The target is a winged helix-turn-helix domain-containing protein from Photobacterium angustum.

Target sequence: MLNNYRIKNVTFCSNRAVLSNGEQQQELNFTEAKLLEILLSKVNETVLKETLKEFAWQHTVVTDSSLTKSIAKLRKALVFFFRG

Starting nanobody, numbered sequentially along the chain: QVQLVESGGGLVQAGGSLRLSCAASGYTDSIIYMGWYRQAPGKERELVAGINDVGDSIYYADSVKGRFTISRDNAKNTVYLQMNSLKPEDTAVYYCAAISILDLGERYWGQGTQVTVSS

Here is the predicted structure of the unmutated complex.
Amino acid sequence: MLNNYRIKNVTFCSNRAVLSNGEQQQELNFTEAKLLEILLSKVNETVLKETLKEFAWQHTVVTDSSLTKSIAKLRKALVFFFRG
Amino acid sequence: QVQLVESGGGLVQAGGSLRLSCAASGYTDSIIYMGWYRQAPGKERELVAGINDVGDSIYYADSVKGRFTISRDNAKNTVYLQMNSLKPEDTAVYYCAAISILDLGERYWGQGTQVTVSS
Repeated sequence: MLNNYRIKNVTFCSNRAVLSNGEQQQELNFTEAKLLEILLSKVNETVLKETLKEFAWQHTVVTDSSLTKSIAKLRKALVFFFRG
Repeated sequence: QVQLVESGGGLVQAGGSLRLSCAASGYTDSIIYMGWYRQAPGKERELVAGINDVGDSIYYADSVKGRFTISRDNAKNTVYLQMNSLKPEDTAVYYCAAISILDLGERYWGQGTQVTVSS
């Protein structure tokens, strides 16, 4: 099942890993899309920050790639759409 | 930089009602979720109700379902908590919280407003 999340005028399709405002799109990689999906699906948790940290723990163990880098890329995509 | 200002707390008898308001100002375009937490003396802060940006995802703690209603006014960047059928166990400091997508899950907090329900 496709999960579409709406944030103001922006849509995030988690299965396709695409952010779109109807005119412009940005594609996310797997890690970025998963981080965003967790953020959007778990905002009602008492300790959302800890949920995101637990995901980071699960995915940092074995590669030179860094969760910090994935977070920075995700933030950059979000700034493209949401910078005021 | 989001600032949150709560209002509407006070003293009320059991069975009564209060309406809390939380006005957001500053960099509000990135807010994806707003909610109400409460903290009673000696207890941890707990999530009471929350609502996403578009208003189509709403959460209530089991202890308040059917009595509390969260709503939002997008034009004013304000969320409300209508609290009906109040009980003494609802006594707490109520905090507004907001989540900005740009801060990836960090919460902004208001100063809190006291709600006291007398028997």

All structures and outcomes here come from computation, and none has been measured.

## Variant 1

Q: What does Asp29Leu + Ile99Phe + Glu106Lys do to the starting design?

A: Predicted binding is weaker, so the start remains the running best. In it, the binder's Asp29 (CDR1) grazes target Lys8 and Phe82, while in CDR3 Ile99 rests against target Val43 and Glu106 forms a salt bridge with target Lys49. Reversing that charge could bring repulsion, but the variant has no reliable placement, and no swap can be singled out.

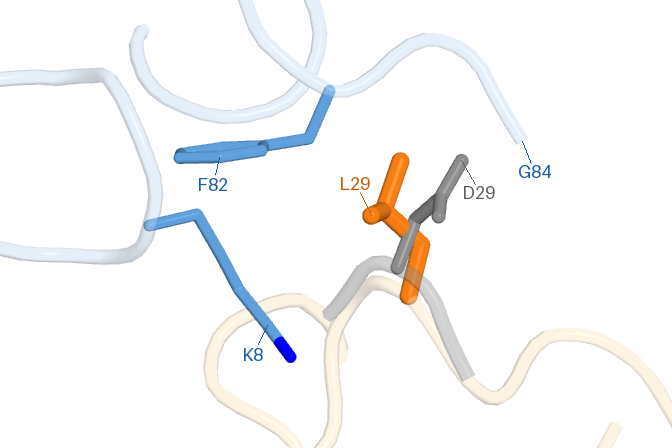
Asp29Leu near target Lys8, Phe82 and Gly84, with the old side chain gray, the new one orange and target residues blue. These views use one predicted model apiece and draw its polar contacts as dashes; the text follows the consensus of the predictions, so the two can differ.

## Variant 2

Q: How does Ile99Lys fare alone?

A: Predicted binding is about the same, and the swap is not kept. Lysine preserves the contact with target Val43 and adds hydrogen bonds to the backbone of target Val43 and Glu45. The binder's Arg107 also bonds to target Thr46. The cost of drawing a charge out of water may offset these gains.

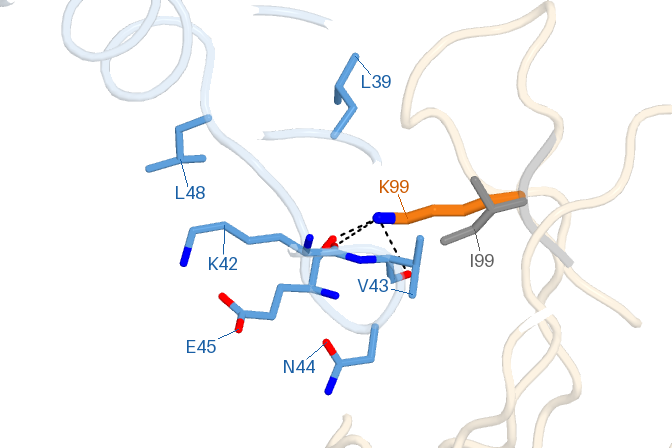
Ile99Lys with target Lys42, Val43, Asn44 and Glu45.

## Variant 3

Q: What about Ile32Val in CDR1?

A: It is computed to be unfavorable and is dropped. The binder's Ile32 only brushes target Ile7, Leu40 and Val43, yet with one carbon less the model cannot place the nanobody with any certainty. Such faint contacts do not explain the result.

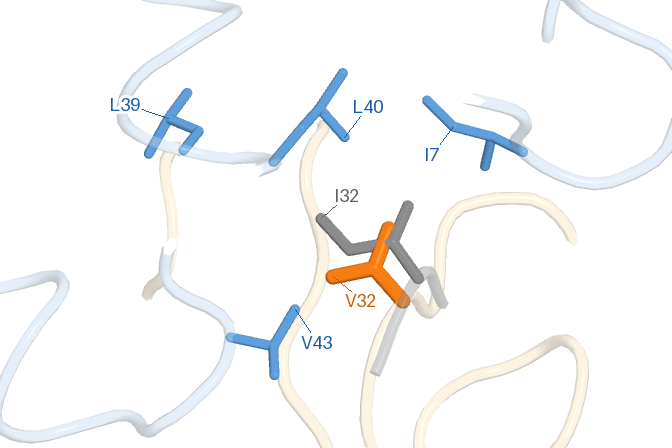
Ile32Val with target Ile7, Leu39, Leu40 and Val43.

## Variant 4

Q: What follows from Gly55Met in CDR2?

A: Predicted binding is much stronger, and this becomes the running best. Glycine makes no lasting contact, whereas methionine lies against target Leu2, Tyr5 and Arg6 and forms a backbone-to-backbone hydrogen bond with that arginine. A flexible, nonpolar side chain seems to suit this strand of the target.

The nanobody also resettles. Its Asp29 and Ile31 now bond through their backbones to target Lys8, and its Ile32 meets target Val43. Its Asp53 stops bonding to the Lys8 backbone, its Leu47 leaves target Asn44, and its Arg72 moves away from the like charge of Lys8.

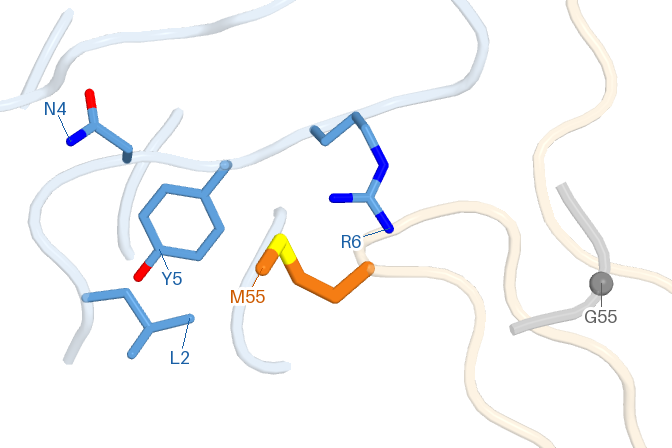
Gly55Met with target Leu2, Asn4, Tyr5 and Arg6, the old binder laid onto the new pose.

## Variant 5

Q: Where does Ile32Val + Tyr33Phe + Asp56Gly lead?

A: The combination is predicted to weaken binding greatly and is set aside. The binder's Val32 loses target Val43 and only skims Ile7, its Phe33 keeps target Val43 but loses Asn44, and its Gly56 (CDR2) gives up a salt bridge to target Arg6. The nanobody moves, taking its Val54 and Ile99 off target Val43. The blame cannot be divided among the swaps.

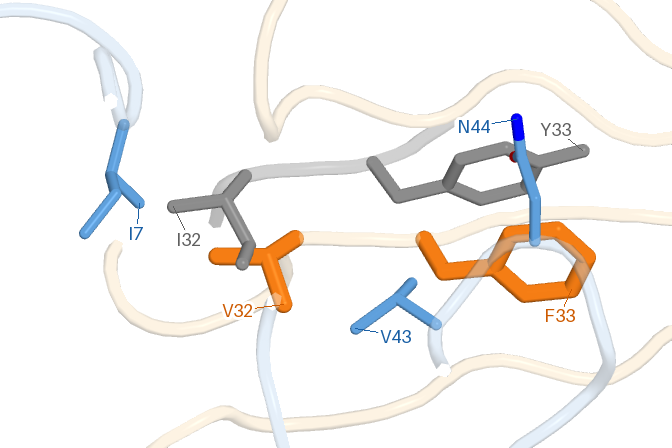
Tyr33Phe and Ile32Val with target Ile7, Val43 and Asn44.

## Variant 6

Q: How does Tyr27His + Asp53Tyr + Ile99Thr compare?

A: Predicted binding is much weaker, so the running best stands. The binder's position 27 (CDR1) loses target Gly84, position 53 (CDR2) trades target Lys8 for a faint touch on Arg6, and Thr99 hardly reaches target Val43. The CDR1 backbone bonds to Lys8 disappear too. Removing an acid beside that lysine may matter, though the swap is not isolated.

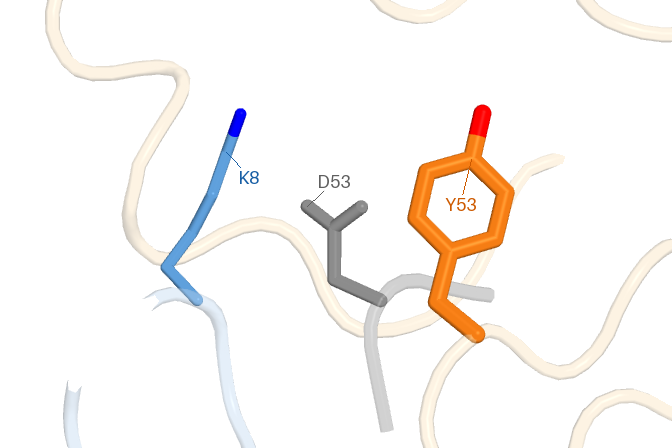
Asp53Tyr with target Lys8.

## Variant 7

Q: What happens with Ile31Gln in CDR1?

A: It is computed to be strongly unfavorable and is not kept. The backbone hydrogen bond from binder position 31 to target Lys8 fades to a glancing contact, and the neighboring Ile32 loses target Ile7. Glutamine has the same backbone atoms, so the branched, nonpolar isoleucine probably helps by holding the loop in shape.

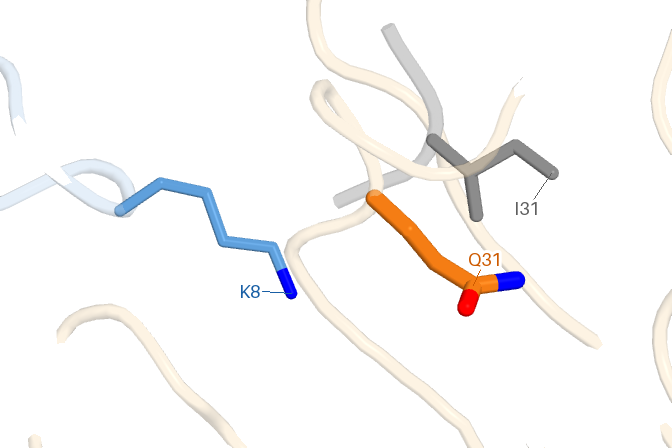
Ile31Gln with target Lys8.

## Variant 8

Q: What does Tyr33Phe + Ile99Lys + Asp103Asn bring?

A: Together they are predicted to strengthen binding, and all are carried forward. The binder's Lys99 again bonds to the backbone of target Val43 and Glu45, where exposed carbonyls would suit its amine. Its Phe33 keeps target Val43 but loses Asn44, which framework Leu47 now touches, and its Arg107 bonds to target Thr46. In CDR3, Asn103 grazes target Arg75 just as aspartate does. Ile99Lys alone is neutral in the starting design, so the gain can be credited only to the set.

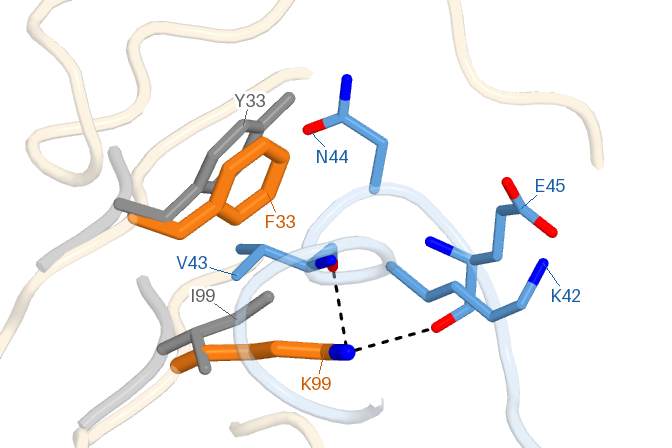
Ile99Lys and Tyr33Phe with target Lys42, Val43, Asn44 and Glu45.

## Variant 9

Q: And Asp53Trp by itself?

A: Predicted binding is far weaker, and the aspartate stays. The binder's Asp53 sits against target Lys8, while tryptophan finds no stable partner. The binder's Asp29 and Ile31 also lose their backbone bonds to Lys8, as in variant 6. A small acid plausibly suits the space beside this lysine better than a bulky, uncharged ring.

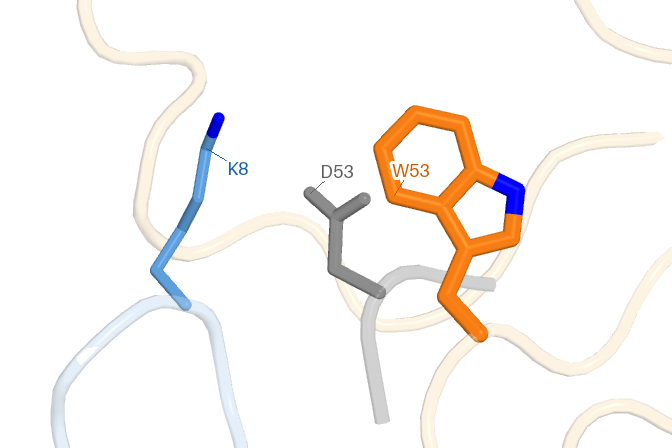
Asp53Trp with target Lys8.

## Variant 10

Q: What comes of Phe33Val + Asp53Phe + Val54Arg?

A: The set is computed to be highly unfavorable and is discarded. No dependable complex emerges, so only the old contacts are known: the binder's Phe33 against target Val43, Asp53 against target Lys8, and Val54 (CDR2) against target Ile7 and Leu40. Another ring at 53 and a charge facing nonpolar residues are both plausible causes.

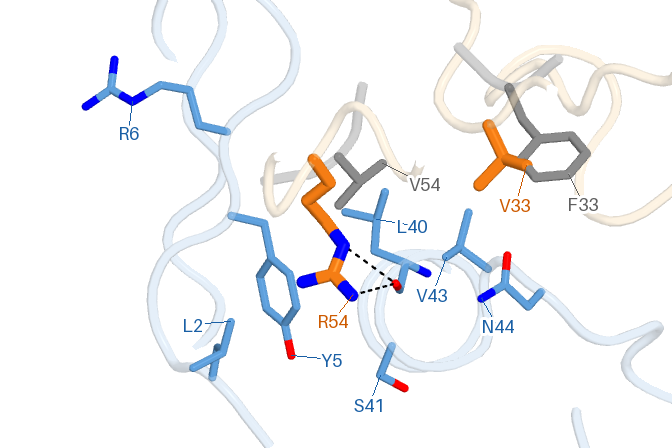
Val54Arg and Phe33Val with target Tyr5, Arg6, Leu40, Val43 and Asn44.

## Variant 11

Q: How does Thr28Glu + Val54Glu + Leu102His turn out?

A: Predicted binding is much weaker, with no trustworthy placement, and the running best is unchanged. The binder's Thr28 (CDR1) only skims target Lys8, but its Val54 covers target Ile7 and Leu40, and its Leu102 (CDR3) lies along the helix bearing target Arg75, Leu78 and Val79. Polar replacements probably suit these greasy surfaces poorly, although neither is tested alone.

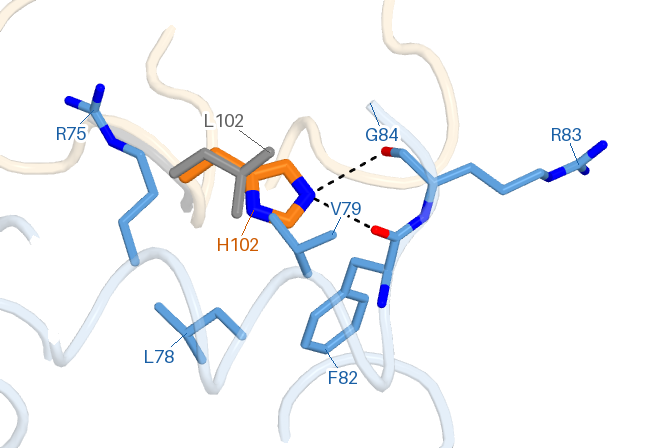
Leu102His with target Arg75, Leu78, Val79 and Phe82.

## Variant 12

Q: What is the effect of Tyr27Trp + Asn52Gln + Asp53Leu?

A: It is predicted to weaken binding and is not adopted. Each new side chain or its backbone gains something: the binder's Trp27 reaches target Arg83, its Gln52 (CDR2) bonds to target Asn44, and its Leu53 bonds backbone to backbone with target Lys8. However, the binder's Ile32 leaves target Ile7, its Phe33 leaves target Val43, and its Arg72 approaches the like-charged Lys8. Those costs may outweigh the local gains.

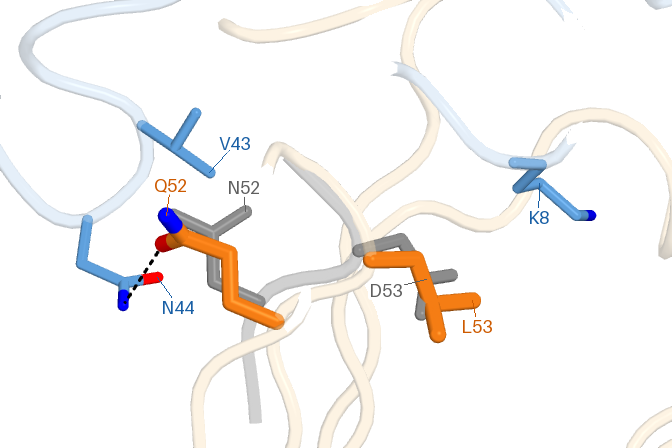
Asp53Leu and Asn52Gln with target Lys8, Val43 and Asn44.

## Variant 13

Q: What does Gly105Pro do in CDR3?

A: It is computed to be favorable and joins the running best. Glycine has no consistent partner, while the proline ring nestles against target Leu39 and Val47, and the binder's Arg107 now also leans on target Thr46. Proline probably helps by covering nonpolar surface, and it may stiffen the loop as well.

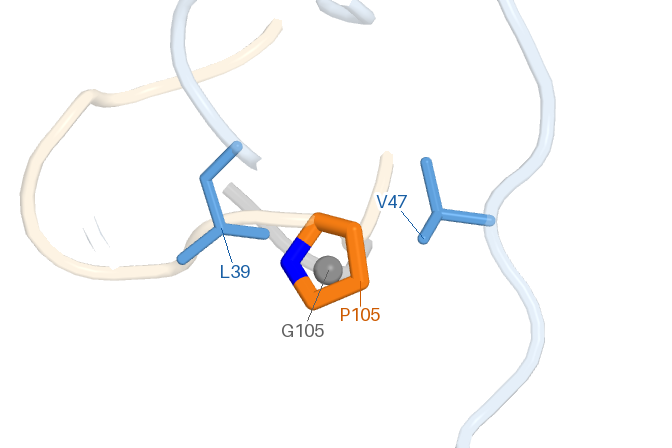
Gly105Pro with target Leu39 and Val47.

## Variant 14

Q: How does Ile32Val fare in the present design?

A: Predicted binding is essentially unchanged, and isoleucine stays. Either side chain touches target Ile7, though the binder's Arg107 loses its bond to the backbone of target Glu45. The same swap is unfavorable in variant 3, so its effect seems to depend on the surrounding interface.

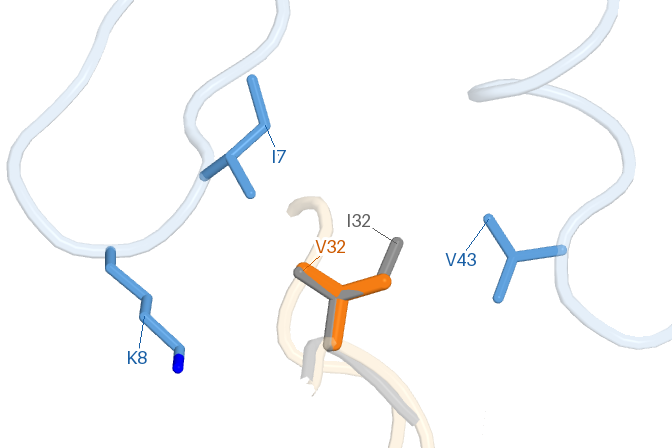
Ile32Val with target Ile7, Lys8 and Val43.

## Variant 15

Q: What about Met55Trp?

A: Predicted binding is weaker, so methionine remains. Tryptophan keeps target Tyr5, reaches Ser41 and bonds to the backbone of target Leu40, but it gives up target Leu2 and Arg6, including the backbone pairing. Binder contacts with target Ile7 and Lys8 also rearrange. The rigid ring apparently fits this strand less well than a flexible chain, so size alone is unlikely to explain methionine's advantage over glycine.

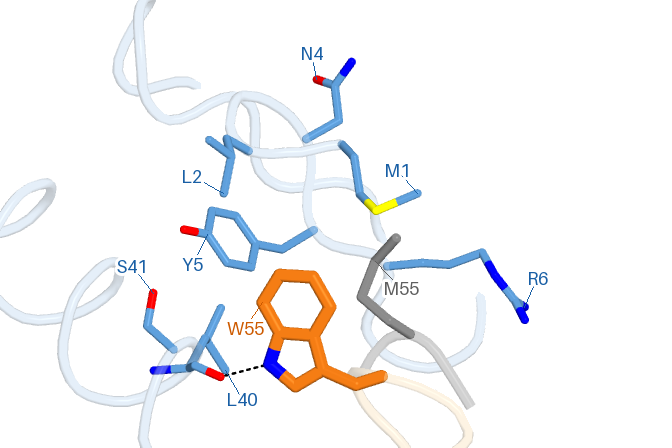
Met55Trp with target Leu2, Tyr5, Arg6, Leu40 and Ser41.

## Variant 16

Q: How does Lys99Val compare?

A: This swap is predicted to weaken binding and is left behind. Valine still touches target Val43 but cannot hydrogen-bond through its side chain to the backbone of target Val43 and Glu45. Lysine's reach and amine seem useful in this design, although its tie with isoleucine in variant 2 suggests that context or side-chain size also matters.

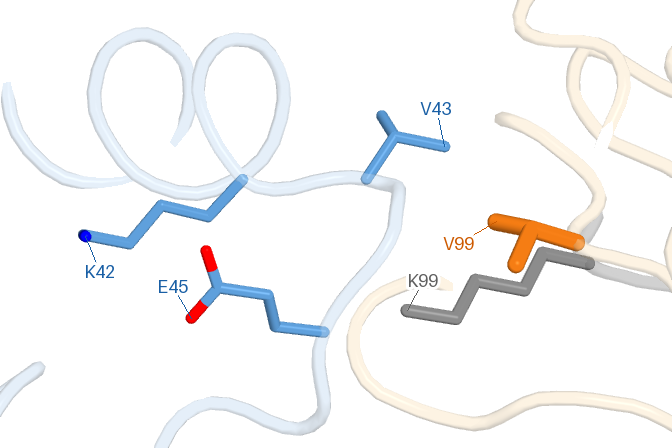
Lys99Val with target Lys42, Val43 and Glu45.

## Variant 17

Q: What changes with Leu102Phe?

A: Predicted binding holds about level, and leucine is retained. Phenylalanine keeps the backbone hydrogen bond to target Arg75 and the contacts with target Arg75, Leu78 and Val79, and it extends to Phe82. This helix face appears to accept either nonpolar side chain, with no clear reward for the extra reach.

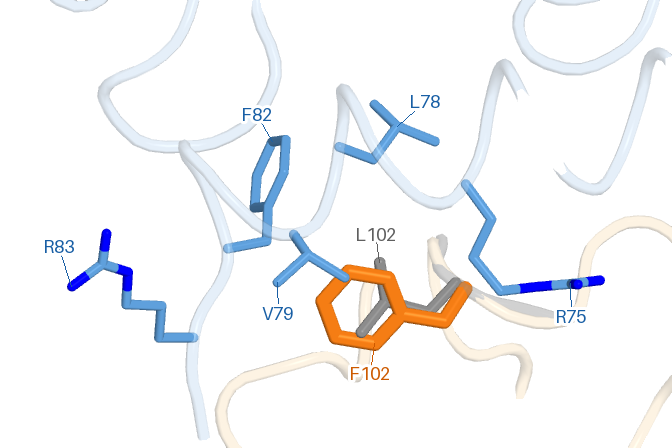
Leu102Phe with target Arg75, Leu78, Val79 and Phe82.

## Variant 18

Q: What does Asp29Ser do?

A: It is computed to be roughly neutral and is not taken up. Serine preserves the binder's backbone bond to target Lys8 and adds a hydrogen bond to the backbone of target Gly84. The negative charge seems dispensable here, which fits a contact made through the main chain.

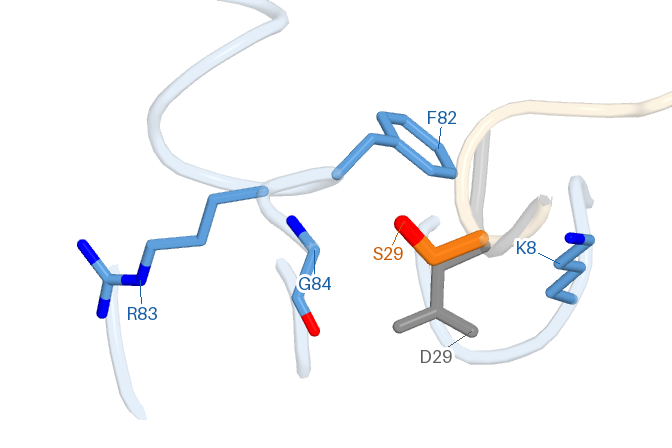
Asp29Ser with target Lys8, Phe82, Arg83 and Gly84.

## Variant 19

Q: And Asp56Gln?

A: Predicted binding is about the same, and aspartate stays. Glutamine loses the salt bridge to target Arg6 and finds no replacement. The binder's Asp29 and Asp53 also let go of target Lys8, while its Val54, Met55 and Ile101 gain target Val43, Ser41 and Ile7, respectively. These may compensate, or the salt bridge may contribute little.

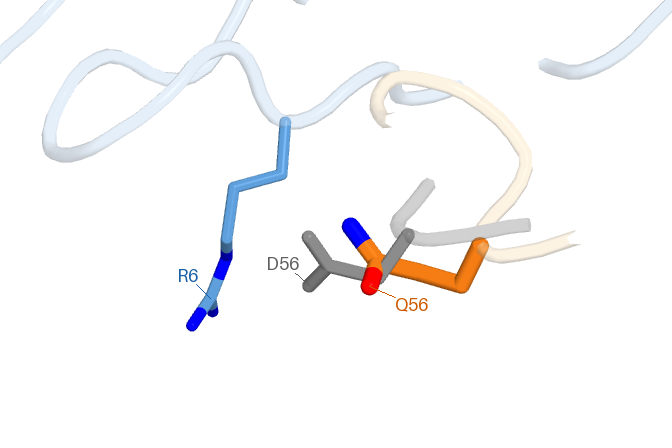
Asp56Gln with target Arg6.

## The overall best

The best design is variant 13, which differs from the start by Tyr33Phe + Gly55Met + Ile99Lys + Asp103Asn + Gly105Pro. Its predicted binding is far stronger than the start's, and its interface is modelled with confidence.

Final sequence: QVQLVESGGGLVQAGGSLRLSCAASGYTDSIIFMGWYRQAPGKERELVAGINDVMDSIYYADSVKGRFTISRDNAKNTVYLQMNSLKPEDTAVYYCAAKSILNLPERYWGQGTQVTVSS

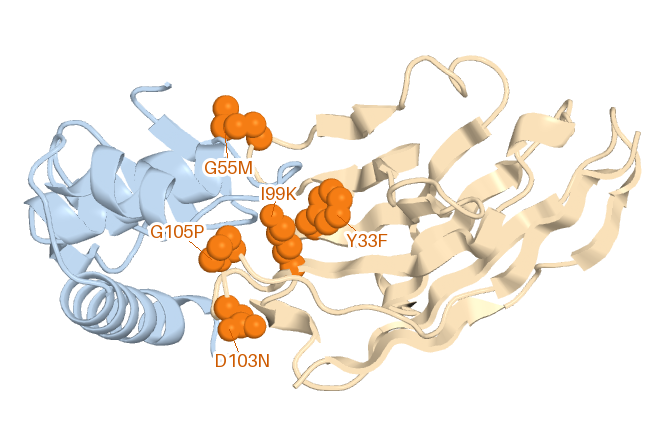
The whole final complex, with the target pale blue, the binder pale orange and the side chains that differ from the start as orange spheres.

## What this target wants

The predictions favor a flexible, nonpolar side chain at binder position 55, with methionine lying on target Leu2, Tyr5 and Arg6 and pairing with the strand's backbone. Around target Lys8, they favor Ile31 and a small acid at 53, while 29 can be aspartate or serine. Binder Ile32 and Val54 supply nonpolar cover for target Ile7, with Val54 also reaching Leu40.

At the target's Val43 to Thr46 loop, the favored design combines Phe33 with the long hydrogen-bond donors Lys99 and Arg107. The target's helices are met by nonpolar CDR3 residues: Ile101 and leucine or phenylalanine at 102 around target Leu78, and Leu104 and Pro105 at target Leu39.

The predictions argue against tryptophan at 53 or 55, glutamine at 31 and valine at 99. Charges at 54 and histidine at 102 are also suspect, though seen only in combinations. An added contact does not by itself mean stronger predicted binding, and the clearest single-swap gains come where a glycine gives way to a nonpolar side chain that fits the target's surface.